# Editing a two-helix minibinder against a DUF1320 protein

A lysine stands out on one helix of this target, with glutamates just before it and an alanine, a tyrosine and a leucine just after. Together with neighboring helices and loops, it forms a site that mixes charged and oily surfaces. The target is a DUF1320 domain-containing protein from Desulfurobacteriaceae, and the binder is a 66-residue minibinder with two helices.

Target sequence: MTEFISIEDFEDSPVSVDEKAIERGNLYAERVLSKLGIPSSQFSQLKDNPHLKELARTYALYVTVIDYYTGDGNESEYNEKVKAYKELLKNIESSITLESLGITTGGTSVGFASFPIRRG

Starting binder: QHSSSNLSPAAARRLRRFIRGLELLIRLFRYLARKFRRQGNPQLEREARRELRLTRRDVRRRRAQQ

Predicted complex (target, then binder):
Amino acid sequence: MTEFISIEDFEDSPVSVDEKAIERGNLYAERVLSKLGIPSSQFSQLKDNPHLKELARTYALYVTVIDYYTGDGNESEYNEKVKAYKELLKNIESSITLESLGITTGGTSVGFASFPIRRG
Amino acid sequence: QHSSSNLSPAAARRLRRFIRGLELLIRLFRYLARKFRRQGNPQLEREARRELRLTRRDVRRRRAQQ
Repeated sequence: MTEFISIEDFEDSPVSVDEKAIERGNLYAERVLSKLGIPSSQFSQLKDNPHLKELARTYALYVTVIDYYTGDGNESEYNEKVKAYKELLKNIESSITLESLGITTGGTSVGFASFPIRRG
Repeated sequence: QHSSSNLSPAAARRLRRFIRGLELLIRLFRYLARKFRRQGNPQLEREARRELRLTRRDVRRRRAQQ
């Protein structure tokens, strides 16, 4: 598993983040890369990318807050906060593209292998 | 008409935990608002600050139930 984030990334965190939440954040970032067609052998080359680190960190914070509360709640205030946070995550995720990751080598990249190239 | 301040011990524990969760969300939304401001994303900053404001209101409401 690629370590996009570690405990050092949470020095200024408003909440305590444990290793399980960090693992879930890193797995979420790997899932986003897989959806872009990036082979897992290339993930470690991207571990310092600021967009992926931001995604993983924000997801780890999300699951930390959700795990704290989920067992009690049927209150609509909580559900609205979860929804708002998921929308923020989706906006961070939308900034992660092959271009923003700096992946431009189409001759060996998954960009060619993902689907047929239309010529006409 | 009964006051909610006479909650059972279990209900009082649930309310305190819920308030604690809302207070964590206040800290989180404030942190996110600052981050989005630094990134030059005013739309996300506004959304985080809106949620911060609403969550502070929710804490006040729930504390009044204690």

All structures here are computed, and every verdict on binding comes from a predicted score for the interface, not from an experiment. Each trial edits the best binder so far, called the working design. Edits are always in the binder, and the residues they touch belong to the target.

## Trial 1: R17Q + L25V

On the binder's first helix, R17 rests on target Y68 and hydrogen-bonds to its backbone, while L25 touches V65 and K81. The pair is predicted to be tolerated, with no gain, so the working design stays. Q17 keeps the hydrogen bond, which apparently needs no positive charge, and V25 touches Y69 and K81.

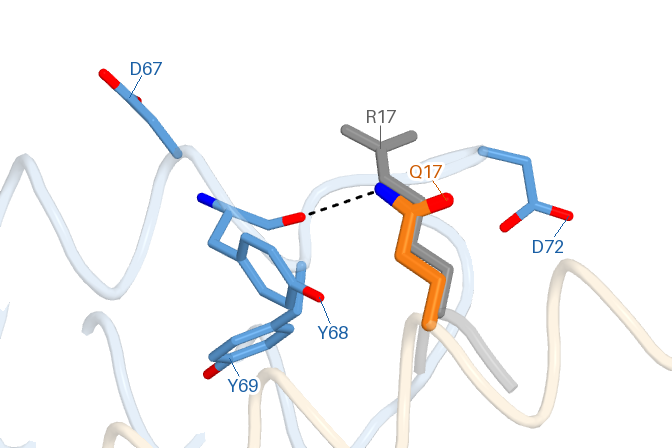
R17Q near target D67, Y68, Y69 and D72, with the old side chain gray, the new one orange and target residues blue. Only one of the repeated predictions is pictured each time, with dashes for its possible hydrogen bonds; some don't hold up in repeat predictions, and the text doesn't count them.

## Trial 2: F18L + L28F + K35F

Along the first helix, F18 lies against target Y69, E75 and E77, L28 against L61, V65 and Y85, and K35 forms a salt bridge with E54. Predicted affinity falls, and the variant cannot be placed reliably. Losing a charge pair or reshaping either hydrophobic contact could be responsible.

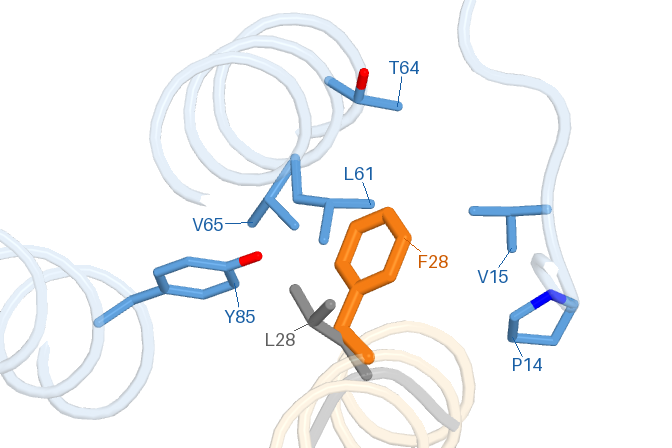
L28F with target P14, V15, L61, V65 and Y85.

## Trial 3: L32M + L54F + D58E

L32, on the first helix, touches target Y85. On the second, L54 grazes K81, and D58 pairs with K81 while lying close to the like-charged E77. This variant is a poorer predicted binder. Its position on the target is uncertain, so contacts cannot show which of the longer or bulkier side chains is at fault.

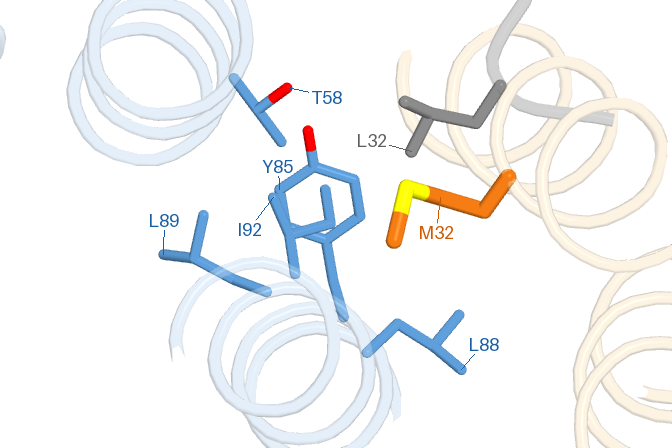
L32M with target T58, Y85, L88 and I92.

## Trial 4: L24R + L54A

L24, on the first helix, sits against target V15 and Y68, and L54 only brushes K81. The combination is predicted to be damaging and is dropped. No dependable pose emerges. Both edits remove a leucine, but their effects cannot be separated.

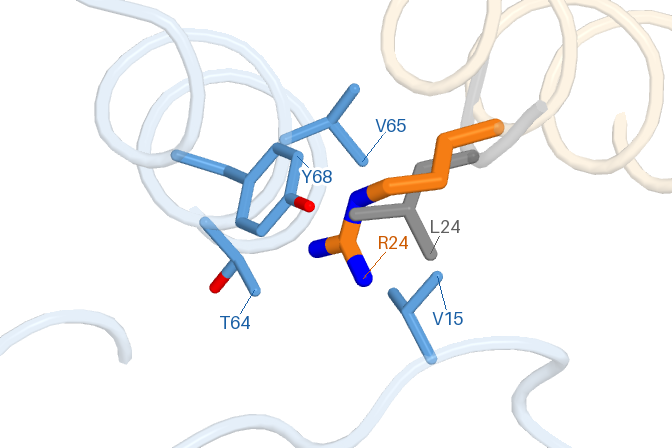
L24R with target V15, T64, V65 and Y68.

## Trial 5: R17N + Q39K + R61H

R17 bonds to the target's Y68 backbone, Q39 at the far end of that helix hydrogen-bonds to E54, and R61 on the second helix pairs with E77. Predicted affinity holds about level, and the working design is unchanged.

N17 just reaches target T70, and H61 has no stable partner. K39 takes over the salt bridge to E54 from binder K35, while binder F18 and R27 gain contacts with Y78 and P14. Gains and losses may simply cancel.

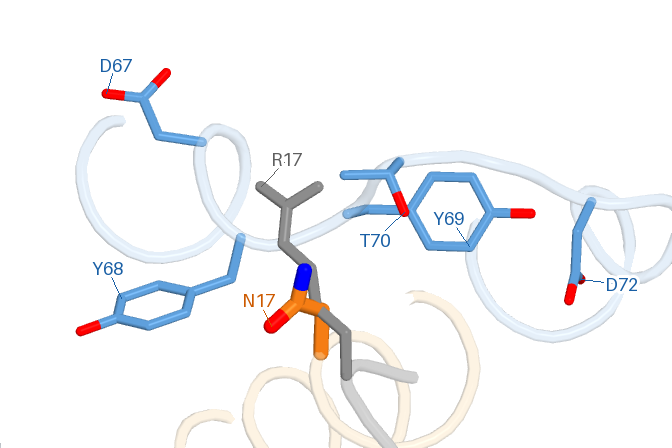
R17N with target Y68, Y69, T70 and D72.

## Trial 6: F29W + Q43K + E47N

F29, on the first helix, touches target Y85. Early in the second helix, Q43 has no lasting contact and E47 skims L88. The variant is superior by the score and becomes the working design.

W29 spreads across target A84, Y85 and L88, whereas K43 only grazes N91 and N47 has no steady partner. Binder Y31 loses L61, and E51 loses its salt bridge with K81. The larger ring covering more hydrophobic surface is a plausible explanation, though it is not tested alone.

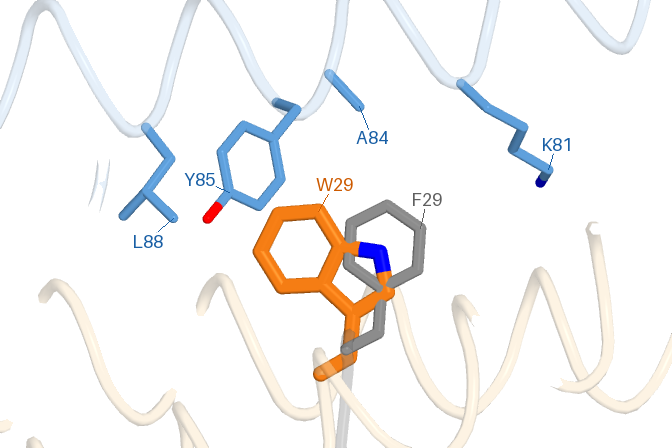
F29W with target K81, A84, Y85 and L88.

## Trial 7: E51I + T55I

These second-helix neighbors face the target's lysine-bearing helix, with E51 against A84 and T55 just reaching K81. Predicted affinity falls sharply, and no trustworthy pose remains. Isoleucine branches close to the backbone and may fit poorly here, or the pair may leave K81 with too few polar neighbors.

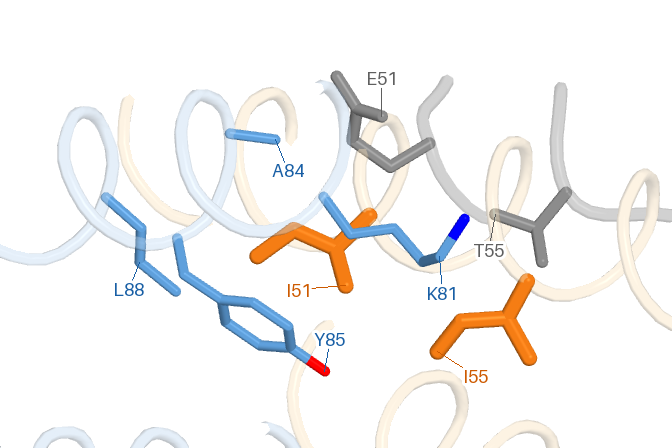
E51I + T55I with target K81, A84, Y85 and L88.

## Trial 8: L24R + E51L

L24 still touches target V15 and Y68, and E51 touches A84. Changing both is predicted to be advantageous, and both edits carry forward.

The binder shifts. R24 lies on target Y68 and hydrogen-bonds to it, while L51 contacts K81, A84 and Y85. Binder L28 gains P14 and L44 gains I92, although F18, R20 and L25 each give up a contact. Leucine probably suits the nonpolar patch around A84 better than glutamate does. L24R also appeared in the losing trial 4, so its value may depend on the surrounding residues.

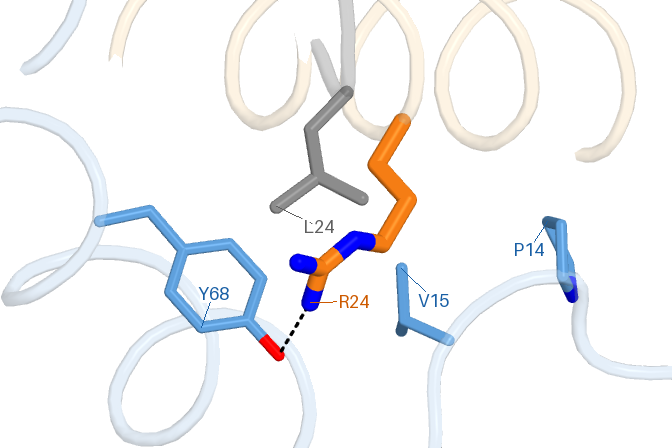
L24R with target P14, V15 and Y68.

## Trial 9: L28Y + D58Q

L28 now nestles among target P14, V15, L61 and V65. D58 pairs with K81 and lies against E77. The result is a much poorer predicted binder and is set aside.

In a shifted pose, Y28 retains only P14 and L61, and Q58 touches Y69 and hydrogen-bonds to K81. Binder Y31 loses D12 and P14, and F36 loses L88. New contacts elsewhere apparently cannot make up for the disturbed packing and the missing salt bridge.

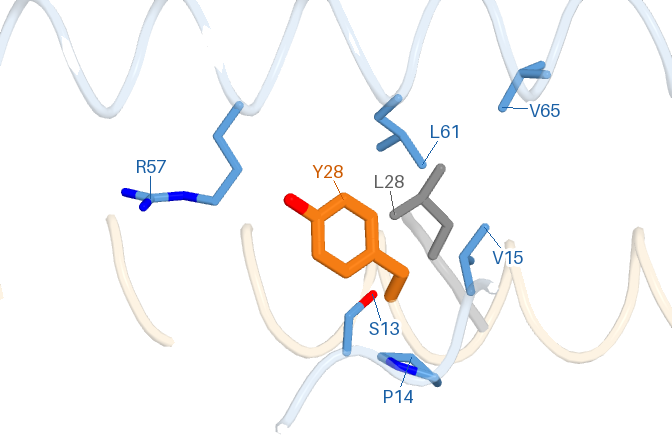
L28Y with target P14, V15, R57, L61 and V65.

## Trial 10: L28Y + W29F

L28 occupies the same hydrophobic patch, and its neighbor W29 rests on target Y85. This pair is far inferior by the score, and the prediction settles on no clear arrangement. Enlarging one side chain while shrinking the next may upset how the first helix lies.

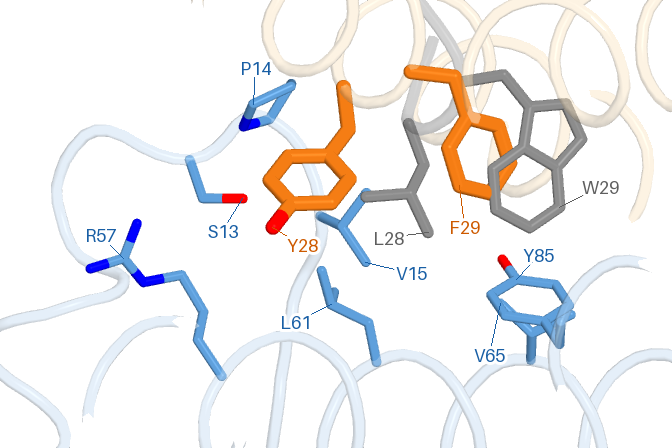
L28Y + W29F with target P14, V15, L61, V65 and Y85.

## Trial 11: L25E + L44F + L54Y

L25 touches target V65 and Y69. On the second helix, L44 meets L88, N91 and I92, and L54 meets E80. Replacing all three is predicted to be severely damaging, and the pose becomes unreliable. Placing a glutamate against hydrophobic surface is one suspect, and crowding by the new rings is another.

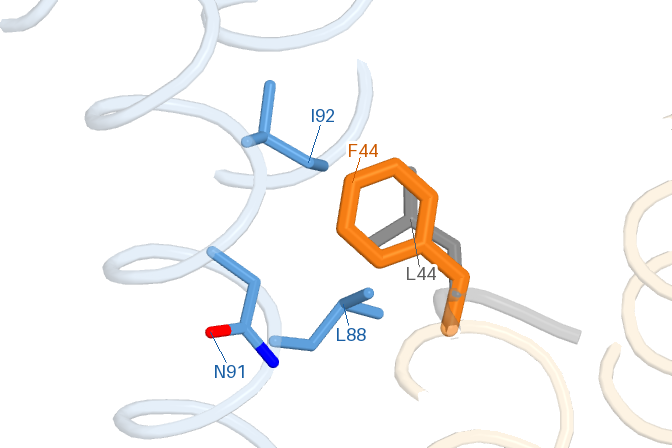
L44F with target L88, N91 and I92.

## Trial 12: D58Q

D58 sits between attraction to target K81 and repulsion from E77. With this single edit, predicted affinity falls, so the aspartate stays. Q58 keeps a hydrogen bond to K81 but cannot form a salt bridge. In this design, the charge pair seems worth more than relief from the repulsion.

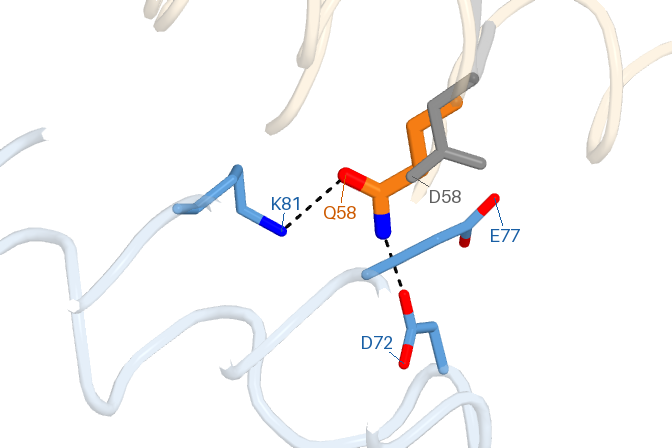
D58Q with target D72, E77 and K81.

## Trial 13: L25M + L51R

L25 lies against target V65 and Y69, and L51 against K81, A84 and Y85. The variant is a far poorer predicted binder, with no well-defined placement. Arginine would bring positive charge next to K81, a likely liability, though the methionine may contribute too.

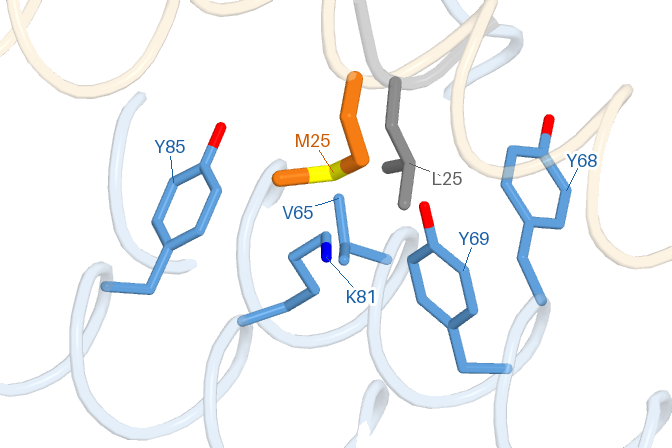
L25M with target V65, Y68, Y69, K81 and Y85.

## Trial 14: R24W + R27F + K35N

On the first helix, R24 hydrogen-bonds to target Y68, R27 brushes P14, and K35 pairs with E54 near the like-charged R57. Predicted affinity drops steeply, and the binder's position is left in doubt. The edits strip positive charge from a binder facing an acidic target and add bulky rings, and either could matter.

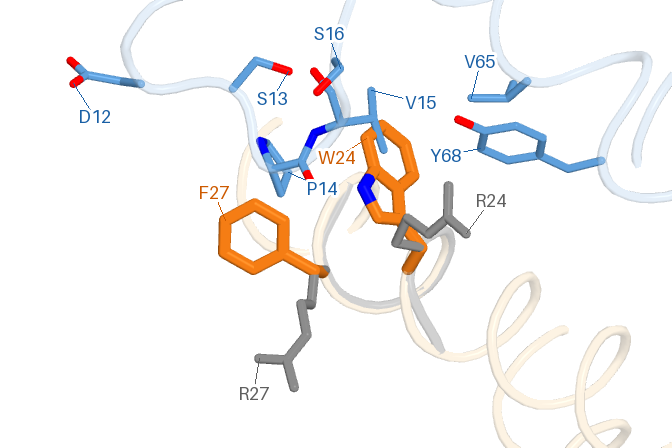
R24W + R27F laid onto the earlier design's pose, with target D12, P14, V15 and Y68.

## Trial 15: L28Y

L28, against target P14, V15, L61 and V65, is the only residue changed. The edit is predicted to be highly damaging, and no credible pose results. Tyrosine seems too large for this patch as the working design sits, which could account for much of the loss in trials 9 and 10.

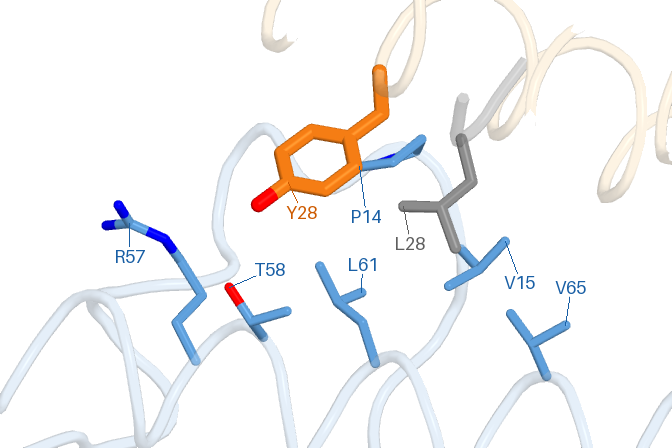
L28Y with target P14, V15, R57, L61 and V65.

## Trial 16: L28Y + T55D

L28 has those same neighbors, while T55 on the second helix makes only glancing contact with target K81. Predicted affinity rises, and this pair enters the working design.

D55 forms a salt bridge with K81 and the binder shifts, leaving Y28 against P14 and L61. Binder R24 and L25 gain P14 and W29 regains L88, while Y31 loses D12 and P14. Since T55D is the only difference from trial 15, it is what rescues the tyrosine variant, perhaps by anchoring a pose with room for the ring. Whether the tyrosine itself helps is unknown.

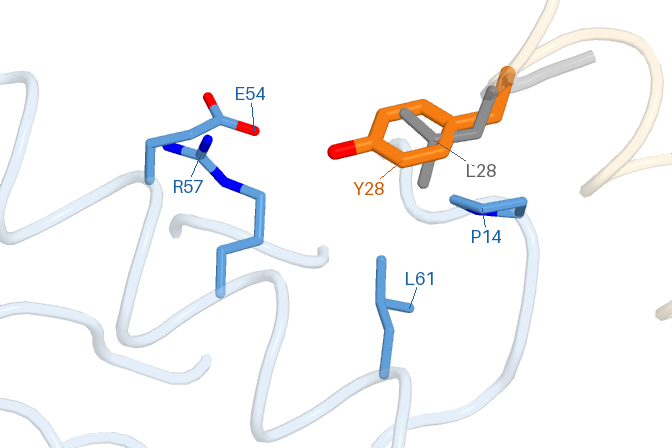
L28Y, with the old binder laid onto the new pose, beside target P14, E54, R57 and L61.

## Trial 17: D58Q

D58 now touches and hydrogen-bonds to target Y69, pairs with K81 and remains close to E77. The edited design is superior by the score and is kept.

Q58 hydrogen-bonds to target D72 and K81, and binder R24 gains a hydrogen bond to the P14 backbone. The contrast with trial 12 probably comes from D55. With that aspartate already pairing with K81, position 58 can give up its charge and avoid repelling E77.

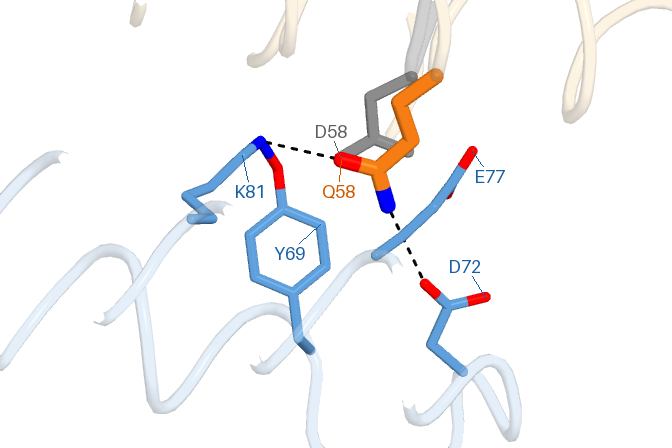
D58Q with target Y69, D72, E77 and K81.

## The resulting design

The best design overall comes from trial 17 and carries L24R + L28Y + F29W + Q43K + E47N + E51L + T55D + D58Q. It is a far better predicted binder than the start, and its interface is modelled with confidence.

Final binder: QHSSSNLSPAAARRLRRFIRGLERLIRYWRYLARKFRRQGNPKLERNARRLLRLDRRQVRRRRAQQ

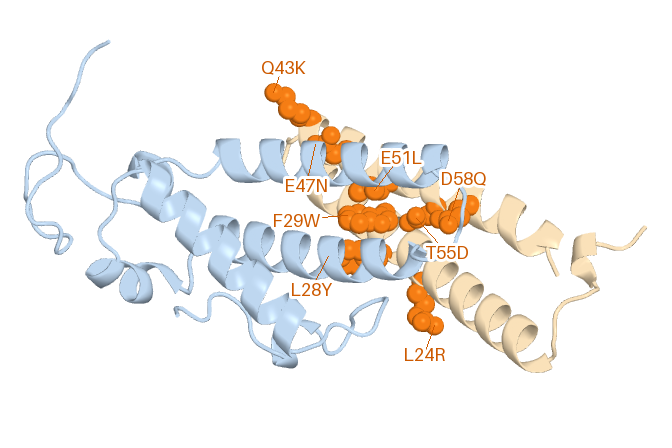
The whole final complex, with the target pale blue, the binder pale orange and side chains that differ from the start as orange spheres.

## What this target wants

The predictions favor a hydrophobic center. Binder L25 and Y28 cover the patch around target P14 and L61, a large ring at 29 spans L61, Y85 and L88, and leucine at 51 covers A84 and Y85. At the two ends, binder F18 meets Y68 and Y69, and L44 meets N91 and I92.

They also favor an acidic partner for target K81, best supplied among these designs by aspartate at 55 with neutral glutamine at 58. Around the rim, binder R57, R61 and R62 pair with the acidic cluster of D72, E77 and E80, K35 pairs with E54, and R24 bonds to the P14 backbone.

The predictions discourage tyrosine at 28 or glutamine at 58 without D55. Variants with charge at 25, arginine at 51 or isoleucines at 51 and 55 also fare badly, although those edits are tested only in combination. Above all, the favored side chain at one position can depend on how the rest of the binder sits.